Engineer: The target is an RNA polymerase sigma-70 region 2 domain-containing protein from Chryseobacterium.

Target sequence: MTKDVLQKYTDYELCSLIQQKNKSGFDLLYDQYCCLLYGLALKSVRSPEAAVEIVTITFENAWKTIHLYNHRKMKLSVWLVIVFINSTKKYLSSKNIAYTYNPKNFPSFIFDVVQDKAS

Starting minibinder: MELSEDEAEAIERYVEREIREFEEFLRARRRGRLDESDPQTRHWARALRASNAQKRRFLNRSPLFAQ

The predicted pose of the binder on its target:
């Protein structure tokens, strides 16, 4: 009965649950996307603690702004990564951490944190 | 979100690649065939452990995620 692979609702269904403040919508959003976002954060920053903070901020911002999401124009996964990118920029700036941002840096280096100028 | 069409397309390709890698990891994990010498496998295993470890914190401590 239970699938072992991550279960996906349609983007509309998940968005609707969250906008109705349905607790199940929270659980599904986290379960569906948490590993993707942690993977991106761990590729983006060196500190596991910073990665946790960035993912936390990302979900908080997604919750606050999901009413602006239009499932007819963009996949939810893409929208969430955009929220992640903006949240990462804000986090790094608030910590005064220098970085470069280059979305053309495939496969993994959207952000490149600059730390080694002191040596 | 104010993105250029080129930037949005690049992000979409990036997301699709990352999702494909994660799905490959999940398939290998289900079949008991994880190759621990593979950096990609270790990366997604670490991400999965982190996500599982933090789930209760999200559900119990954030005002936005509390019932």
């Amino acid at each position: 009965m239970t699938k072992d692979v991550l279960q996906k609702y349609t983007d509309y269904e998940l968005c609707s649950l969250i906008q109705q403040k349905n607790k199940s919508g929270f659980d599904l959003l986290y379960d569906q996307y948490c590993c993707l976002l942690y993977g991106l954060a761990l590729k983006s920053v060196r500190s596991p603690e910073a990665a946790v903070e960035i993912v936390t901020i990302t979900f908080e911002n997604a919750w606050k702004t999901i009413h602006l999401y239009n499932h007819r124009k963009m996949k939810l996964s893409v929208w969430l990564v955009i929220v992640f990118i903006n949240s990462t920029k804000k986090y790094l700036s608030s910590k005064n951490i220098a970085y470069t941002y280059n979305p053309k840096n495939f496969p993994s280096f959207i952000f490149d944190v600059v730390q080694d100028k002191a040596s | 979100m104010e993105l250029s069409e080129d930037e949005a397309e690049a992000i979409e390709r990036y997301v699709e690649r990352e999702i494909r890698e994660f799905e490959e990891f999940l398939r290998a994990r289900r079949r008991g065939r994880l190759d621990e010498s593979d950096p990609q496998t270790r990366h997604w295993a670490r991400a999965l452990r982190a996500s599982n470890a933090q789930k209760r914190r999200f559900l119990n401590r954030s005002p936005l995620f509390a019932q």

Analyst: Every structure and binding outcome here is predicted, and none is measured.

Engineer: What happens with binder arginine 30 to tyrosine, glutamine 54 to aspartate and leucine 64 to aspartate?

Analyst: Arg30 touches target Val5, Gln54 meets target Tyr38 and Val52, and Leu64 rests against target Trp63. Predicted binding is unchanged, so the start remains the working design. Asp54 hydrogen-bonds to Tyr38, perhaps offsetting the lost contacts with Val5, Val52 and Trp63.

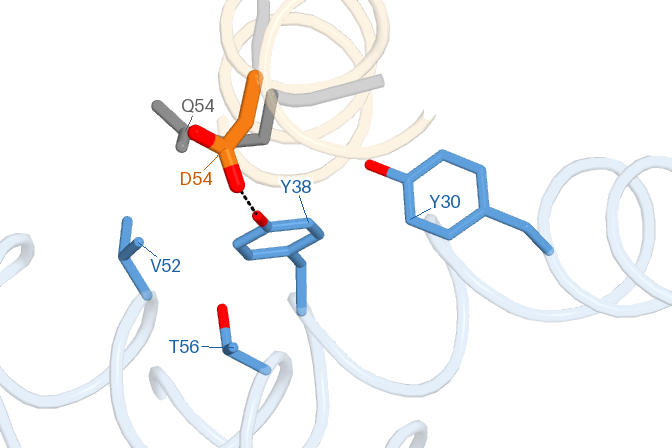
Glutamine 54 (gray) to aspartate (orange), with target Tyr30, Tyr38, Val52 and Thr56 in blue. These views use one predicted model apiece and draw its polar contacts as dashes; the description keeps to bonds found in a majority of the models.

Engineer: And phenylalanine 58 to alanine with phenylalanine 65 to tyrosine?

Analyst: Phe58, in the binder's second helix, contacts target Tyr30, Thr56 and Phe59, while Phe65 has no steady partner. The prediction holds level, and neither edit stays. Ala58 keeps only Tyr30, but Tyr65 reaches target Lys23 and binder Leu59 meets target Tyr30 and Trp63, which may compensate.

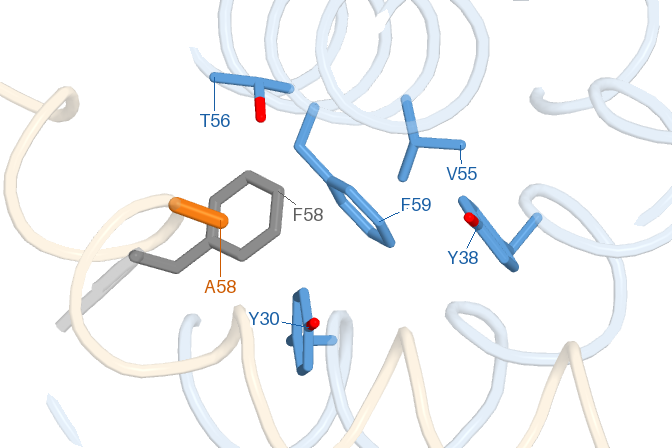
Phenylalanine 58 to alanine, with target Tyr30, Thr56 and Phe59.

Engineer: What about alanine 47 to methionine, serine 51 to alanine and leucine 59 to phenylalanine?

Analyst: All lie in the second helix. Ala47 grazes target Cys35, Tyr38 and Gly39, and Leu59 grazes target Asp27. Ser51 touches target Cys34 and Tyr38, with a backbone hydrogen bond to Tyr30. The result is a predicted gain, and this becomes the working design.

Met47 lies against target Cys35, Tyr38 and Leu42, Ala51 keeps serine's contacts, and binder Phe59 meets target Phe26 and Asp27. Covering more nonpolar surface probably helps, though no edit is isolated.

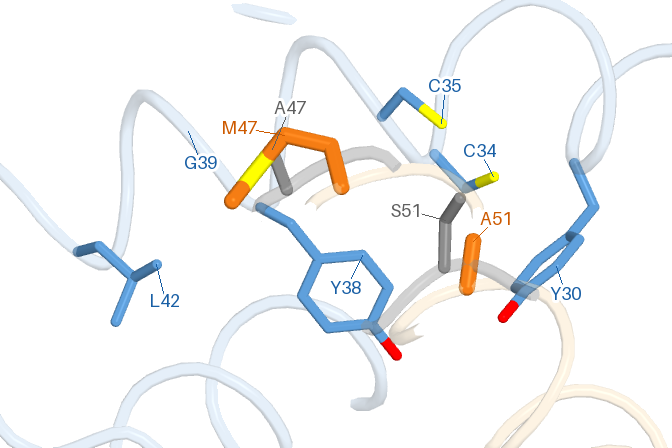
Serine 51 to alanine and alanine 47 to methionine, with target Cys34, Cys35, Tyr38 and Leu42.

Engineer: How do leucine 3 to phenylalanine, valine 15 to glycine and methionine 47 to glutamate fare?

Analyst: Leu3 touches target Ile82, Val15 meets target Leu36 and Ser77, and Met47 covers the patch just described. Predicted binding is reduced, so the edits are dropped. The pose shifts. Phe3 adds target Ile85, but Gly15 hardly reaches Leu36 and Glu47 keeps only target Tyr38. Lost nonpolar contact and glycine's tendency to loosen helices could both contribute.

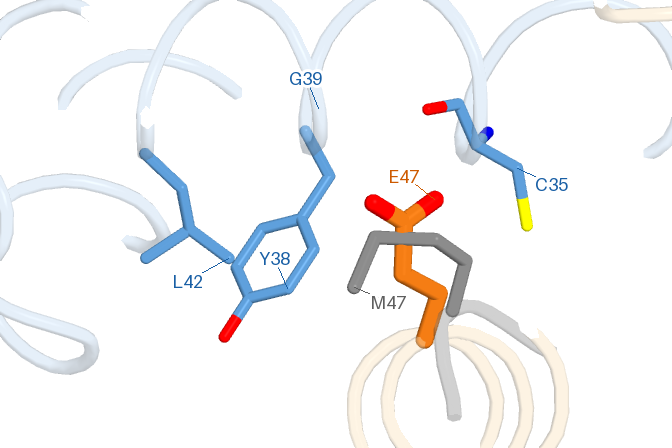
Methionine 47 to glutamate, with target Cys35, Tyr38 and Leu42.

Engineer: What of methionine 1 to leucine, glutamate 12 to aspartate and serine 62 to aspartate?

Analyst: Met1 skims target Ile82 and Asn86, Glu12 salt-bridges target Lys75 and touches Val78, and Ser62 brushes target Glu60. Expected affinity is about the same, and the working design stands. Leu1 settles against target Ile82, Ile85 and Asn86, and Asp12 keeps the bridge. Asp62 sits near the like-charged Glu60, possibly cancelling any benefit.

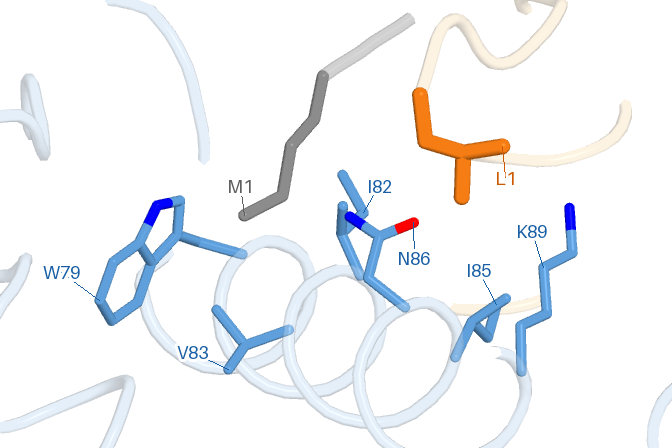
Methionine 1 to leucine, with target Ile82, Ile85 and Asn86.

Engineer: And arginine 29 to tryptophan with methionine 47 to glutamate?

Analyst: Arg29 has no lasting contact, while Met47 spans target Cys35, Tyr38 and Leu42. This design is less likely to bind, by the model, and is set aside. Trp29 finds no partner, and Glu47 loses Leu42. Position 47 is the likelier cause, since a carboxylate is costly to strip of water against a nonpolar patch.

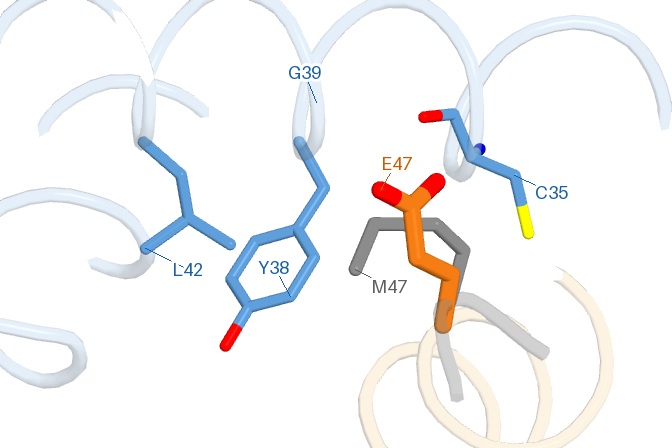
Methionine 47 to glutamate, beside target Cys35, Tyr38, Gly39 and Leu42.

Engineer: What comes of tyrosine 14 to glutamine and serine 62 to aspartate?

Analyst: Tyr14, in the first helix, leans on target Leu40, Phe106 and Pro107, and Ser62 brushes target Glu60. The pair gives a predicted loss and is discarded. Gln14 loses Leu40, and Asp62 has no steady contact. Since Asp62 also appears in a neutral design, the missing aromatic ring is the more plausible cause.

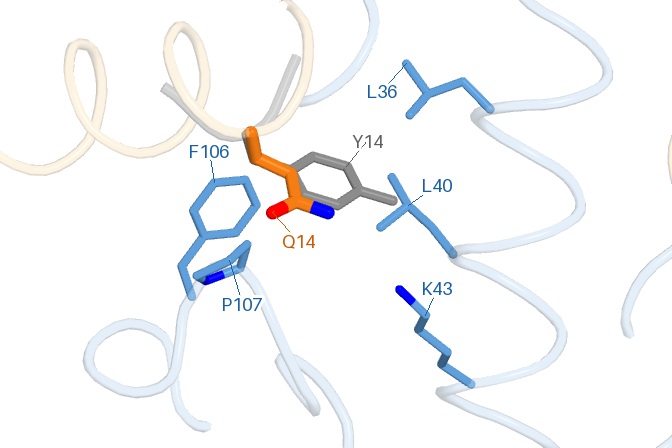
Tyrosine 14 to glutamine, with target Leu40, Phe106 and Pro107.

Engineer: How about glutamine 40 to glutamate and phenylalanine 59 to leucine?

Analyst: Gln40 has no regular partner, and binder Phe59 touches target Phe26 and Asp27. Predicted binding is unchanged, so neither edit is kept. Glu40 stays free, and Leu59 still reaches Phe26. This suggests that the earlier gain owes more to positions 47 and 51 than to the ring at 59.

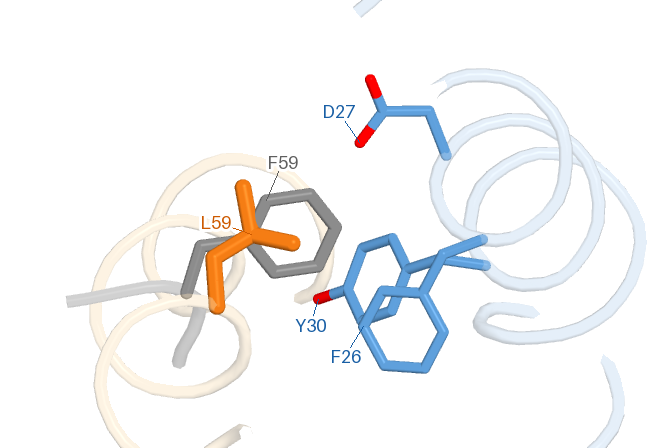
Phenylalanine 59 to leucine, with target Phe26, Asp27 and Tyr30.

Engineer: And isoleucine 19 to glutamine with alanine 51 to valine?

Analyst: Ile19 lightly contacts target Tyr33 and Leu36, while Ala51 sits against target Cys34 and Tyr38 and bonds to Tyr30. The model sees no real difference, and the working design stays. Gln19 meets target Gln32 and Tyr33, hydrogen-bonding to the Gln32 backbone. Val51 adds target Cys35 but loses the backbone hydrogen bond, so the changes may balance.

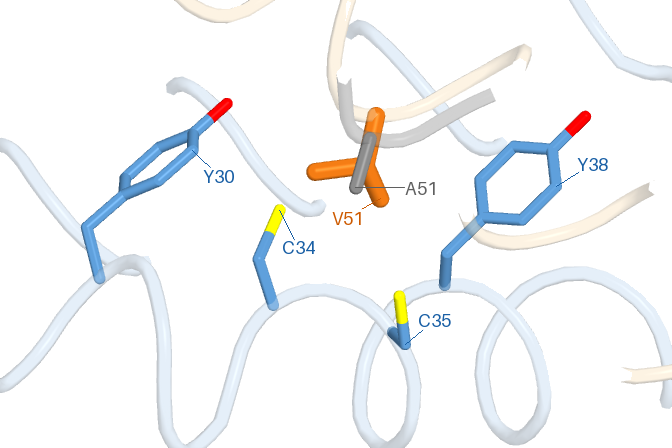
Alanine 51 to valine, with target Tyr30, Cys34, Cys35 and Tyr38.

Engineer: What about phenylalanine 22 to isoleucine and tryptophan 44 to aspartate?

Analyst: These rings, one from each helix, both touch target Cys35, and Phe22 also meets target Leu6. The predicted loss is large, and both edits are dropped. Ile22 keeps only Cys35, Asp44 has no steady partner, and binder Leu26 also loses Leu6. The rings probably form a shared hydrophobic surface, though their contributions cannot be separated.

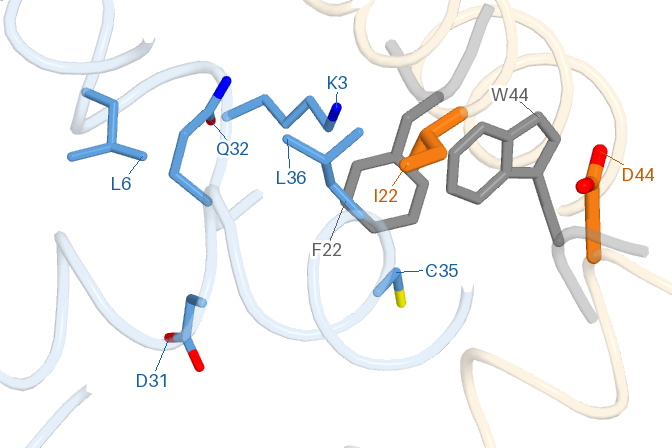
Phenylalanine 22 to isoleucine and tryptophan 44 to aspartate, with target Leu6, Cys35 and Leu36.

Engineer: How do glutamate 16 to arginine and isoleucine 19 to methionine fare?

Analyst: In the first helix, Glu16 salt-bridges target Lys75, and Ile19 just reaches target Tyr33 and Leu36. Predicted binding is improved, and both edits enter the working design. Arg16 has no steady contact, while Met19 lies along target Gln32 and Tyr33. The longer, unbranched side chain may fit well enough to outweigh the lost bridge, but neither edit is tested alone.

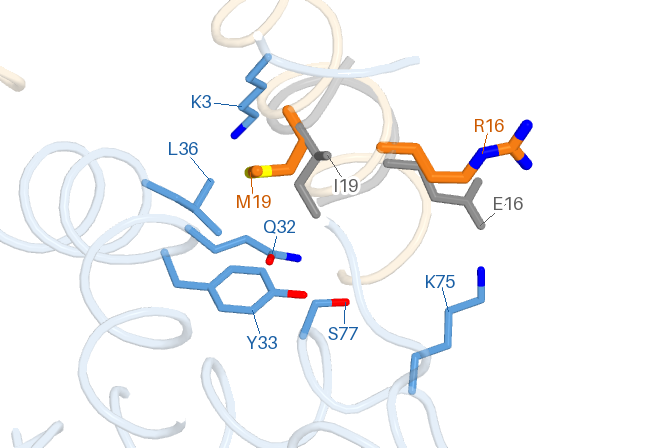
Isoleucine 19 to methionine and glutamate 16 to arginine, with target Gln32, Tyr33 and Lys75.

Engineer: And glutamate 21 to serine with glutamine 67 to asparagine?

Analyst: Glu21 has no consistent partner, and the terminal Gln67 grazes target Lys23. Expected affinity holds steady, so neither is adopted. Neither new residue engages the target, suggesting that these positions contribute little.

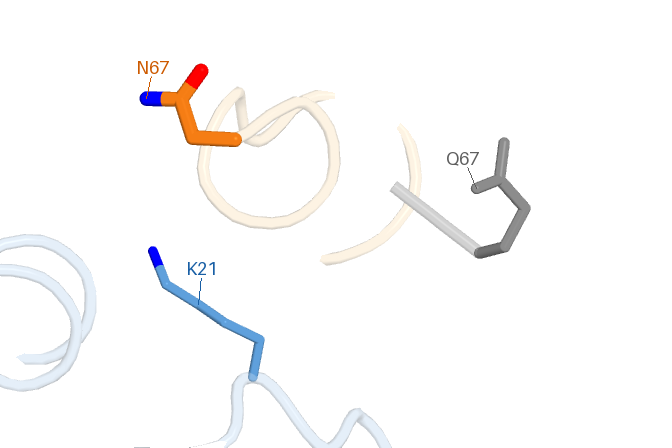
Glutamine 67 to asparagine near target Lys21, with the old binder laid onto the new pose.

Engineer: What of glutamate 23 to alanine and serine 62 to asparagine?

Analyst: Glu23 salt-bridges target Lys8, and Ser62 skims target Glu60. There is no predicted gain or loss, and the working design stands. Ala23 brushes target Leu6, and Asn62 meets target Trp63. The bridge may be worth little, as is common for charges exposed to water.

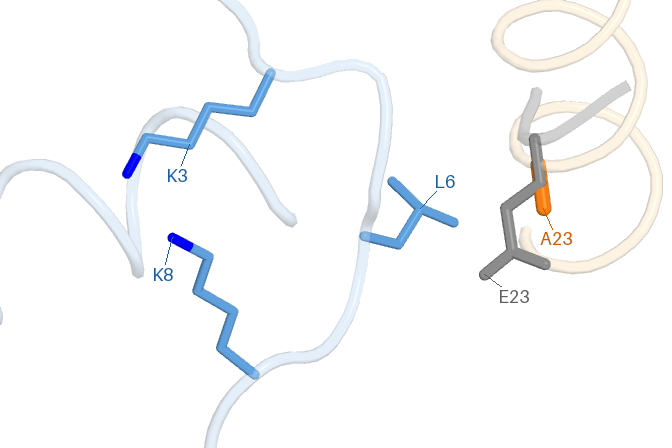
Glutamate 23 to alanine, with target Lys3, Leu6 and Lys8.

Engineer: How about arginine 46 to leucine and phenylalanine 65 to methionine?

Analyst: Arg46 grazes target Leu42 and Pro48, and Phe65, in the tail, now rests on target Phe26 and Trp63. Predicted binding is unchanged, so neither edit stays. Leu46 has no steady contact. Met65 keeps both aromatic partners and adds a backbone hydrogen bond to target Lys23, so another nonpolar side chain seems adequate there.

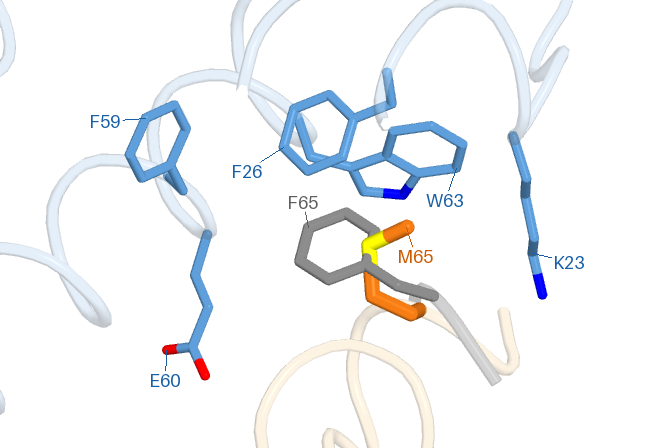
Phenylalanine 65 to methionine, with target Lys23, Phe26 and Trp63.

Engineer: And alanine 51 to leucine with serine 62 to threonine?

Analyst: Ala51 touches target Cys34 and has its backbone bond to Tyr30, while Ser62 brushes target Glu60. The pair is expected to reduce affinity sharply and is discarded. Thr62 behaves like serine. Leu51 adds target Cys35 and Tyr38, but binder Met47 loses target Leu42 and binder Ala50 loses Tyr38. Leucine may prop the helix away from a spot that tolerates serine, alanine and valine.

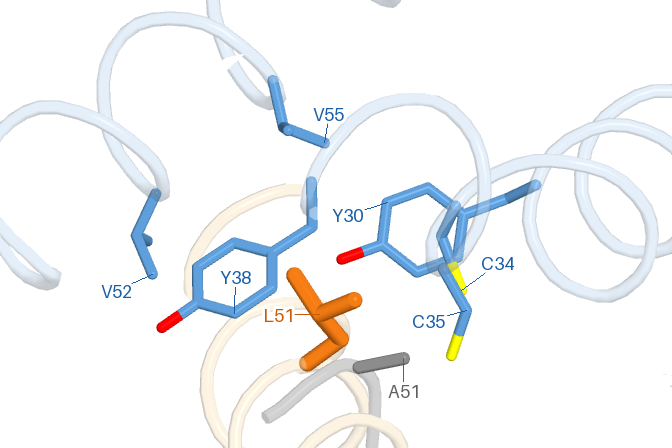
Alanine 51 to leucine, with target Tyr30, Cys34, Cys35 and Tyr38.

Engineer: What comes of glutamate 12 to isoleucine and glutamate 18 to tryptophan?

Analyst: Glu12 pairs with target Lys75 and touches Val78, and Glu18 meets target Leu36. By the model, this design is less likely to bind, so it is dropped. Ile12 keeps only Val78. Trp18 adds target Cys35, which binder Trp44 loses. Either the broken salt bridge or competition between the tryptophans could be responsible.

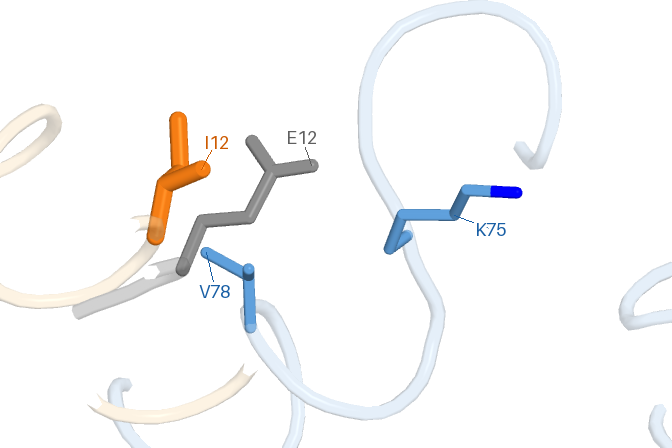
Glutamate 12 to isoleucine, with target Lys75 and Val78.

Engineer: What about glutamate 12 to aspartate and glutamine 54 to methionine?

Analyst: Glu12 has those same partners, and Gln54 touches only target Val52. The edits are expected to enhance affinity and join the working design. Asp12 keeps the Lys75 bridge, and Met54 reaches target Tyr38, Val52 and Val55. Asp12 appears earlier in a neutral design, so methionine's fit to this nonpolar patch is the likelier explanation, though it is not isolated.

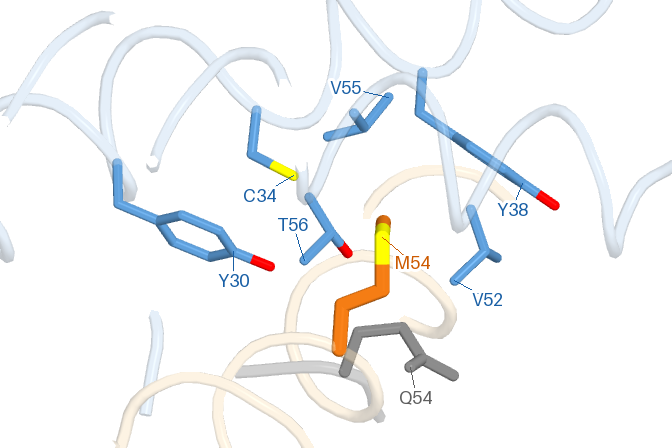
Glutamine 54 to methionine, with target Tyr38, Val52 and Val55.

Engineer: Which design is best overall?

Analyst: That working design, a large predicted gain over the start. It carries Asp12, Arg16, Met19, Met47, Ala51, Met54 and Phe59.

Final sequence: MELSEDEAEAIDRYVRREMREFEEFLRARRRGRLDESDPQTRHWARMLRAANAMKRRFFNRSPLFAQ

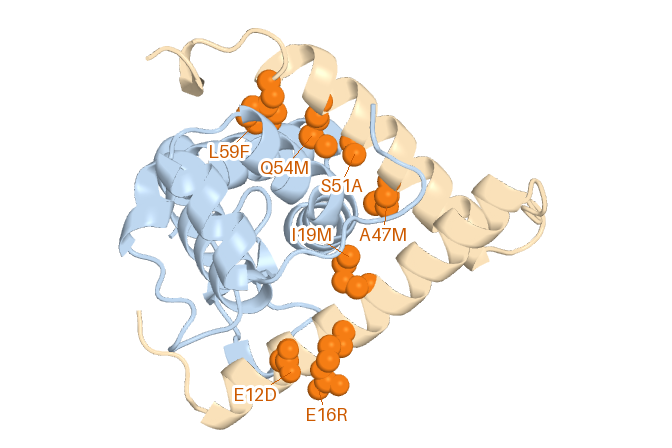
The final complex, with the target pale blue, the binder pale orange and side chains that differ from the start as orange spheres.

Engineer: What does this target want from a binder?

Analyst: The predictions favor broad nonpolar contact from both helices, centered on target Cys35, Leu36 and Tyr38. On the binder's second helix, they favor long, flexible hydrophobic side chains such as methionine at 47 and 54, with a small residue at 51 between them. On the first, they favor Tyr14 against target Leu40 and Phe106, Met19 by target Tyr33, and an acid at 12 facing target Lys75. Binder Phe22 and Trp44 appear worth keeping around target Cys35, whereas the tail and the salt bridges from 16 and 23 seem more forgiving.

The predictions disfavor glutamate at 47, leucine's bulk at 51, and removing the ring at 14 or the pair at 22 and 44. Glycine at 15 and the combination of Ile12 with Trp18 are also suspect. Because every design changes several residues, these preferences for single positions remain inferences.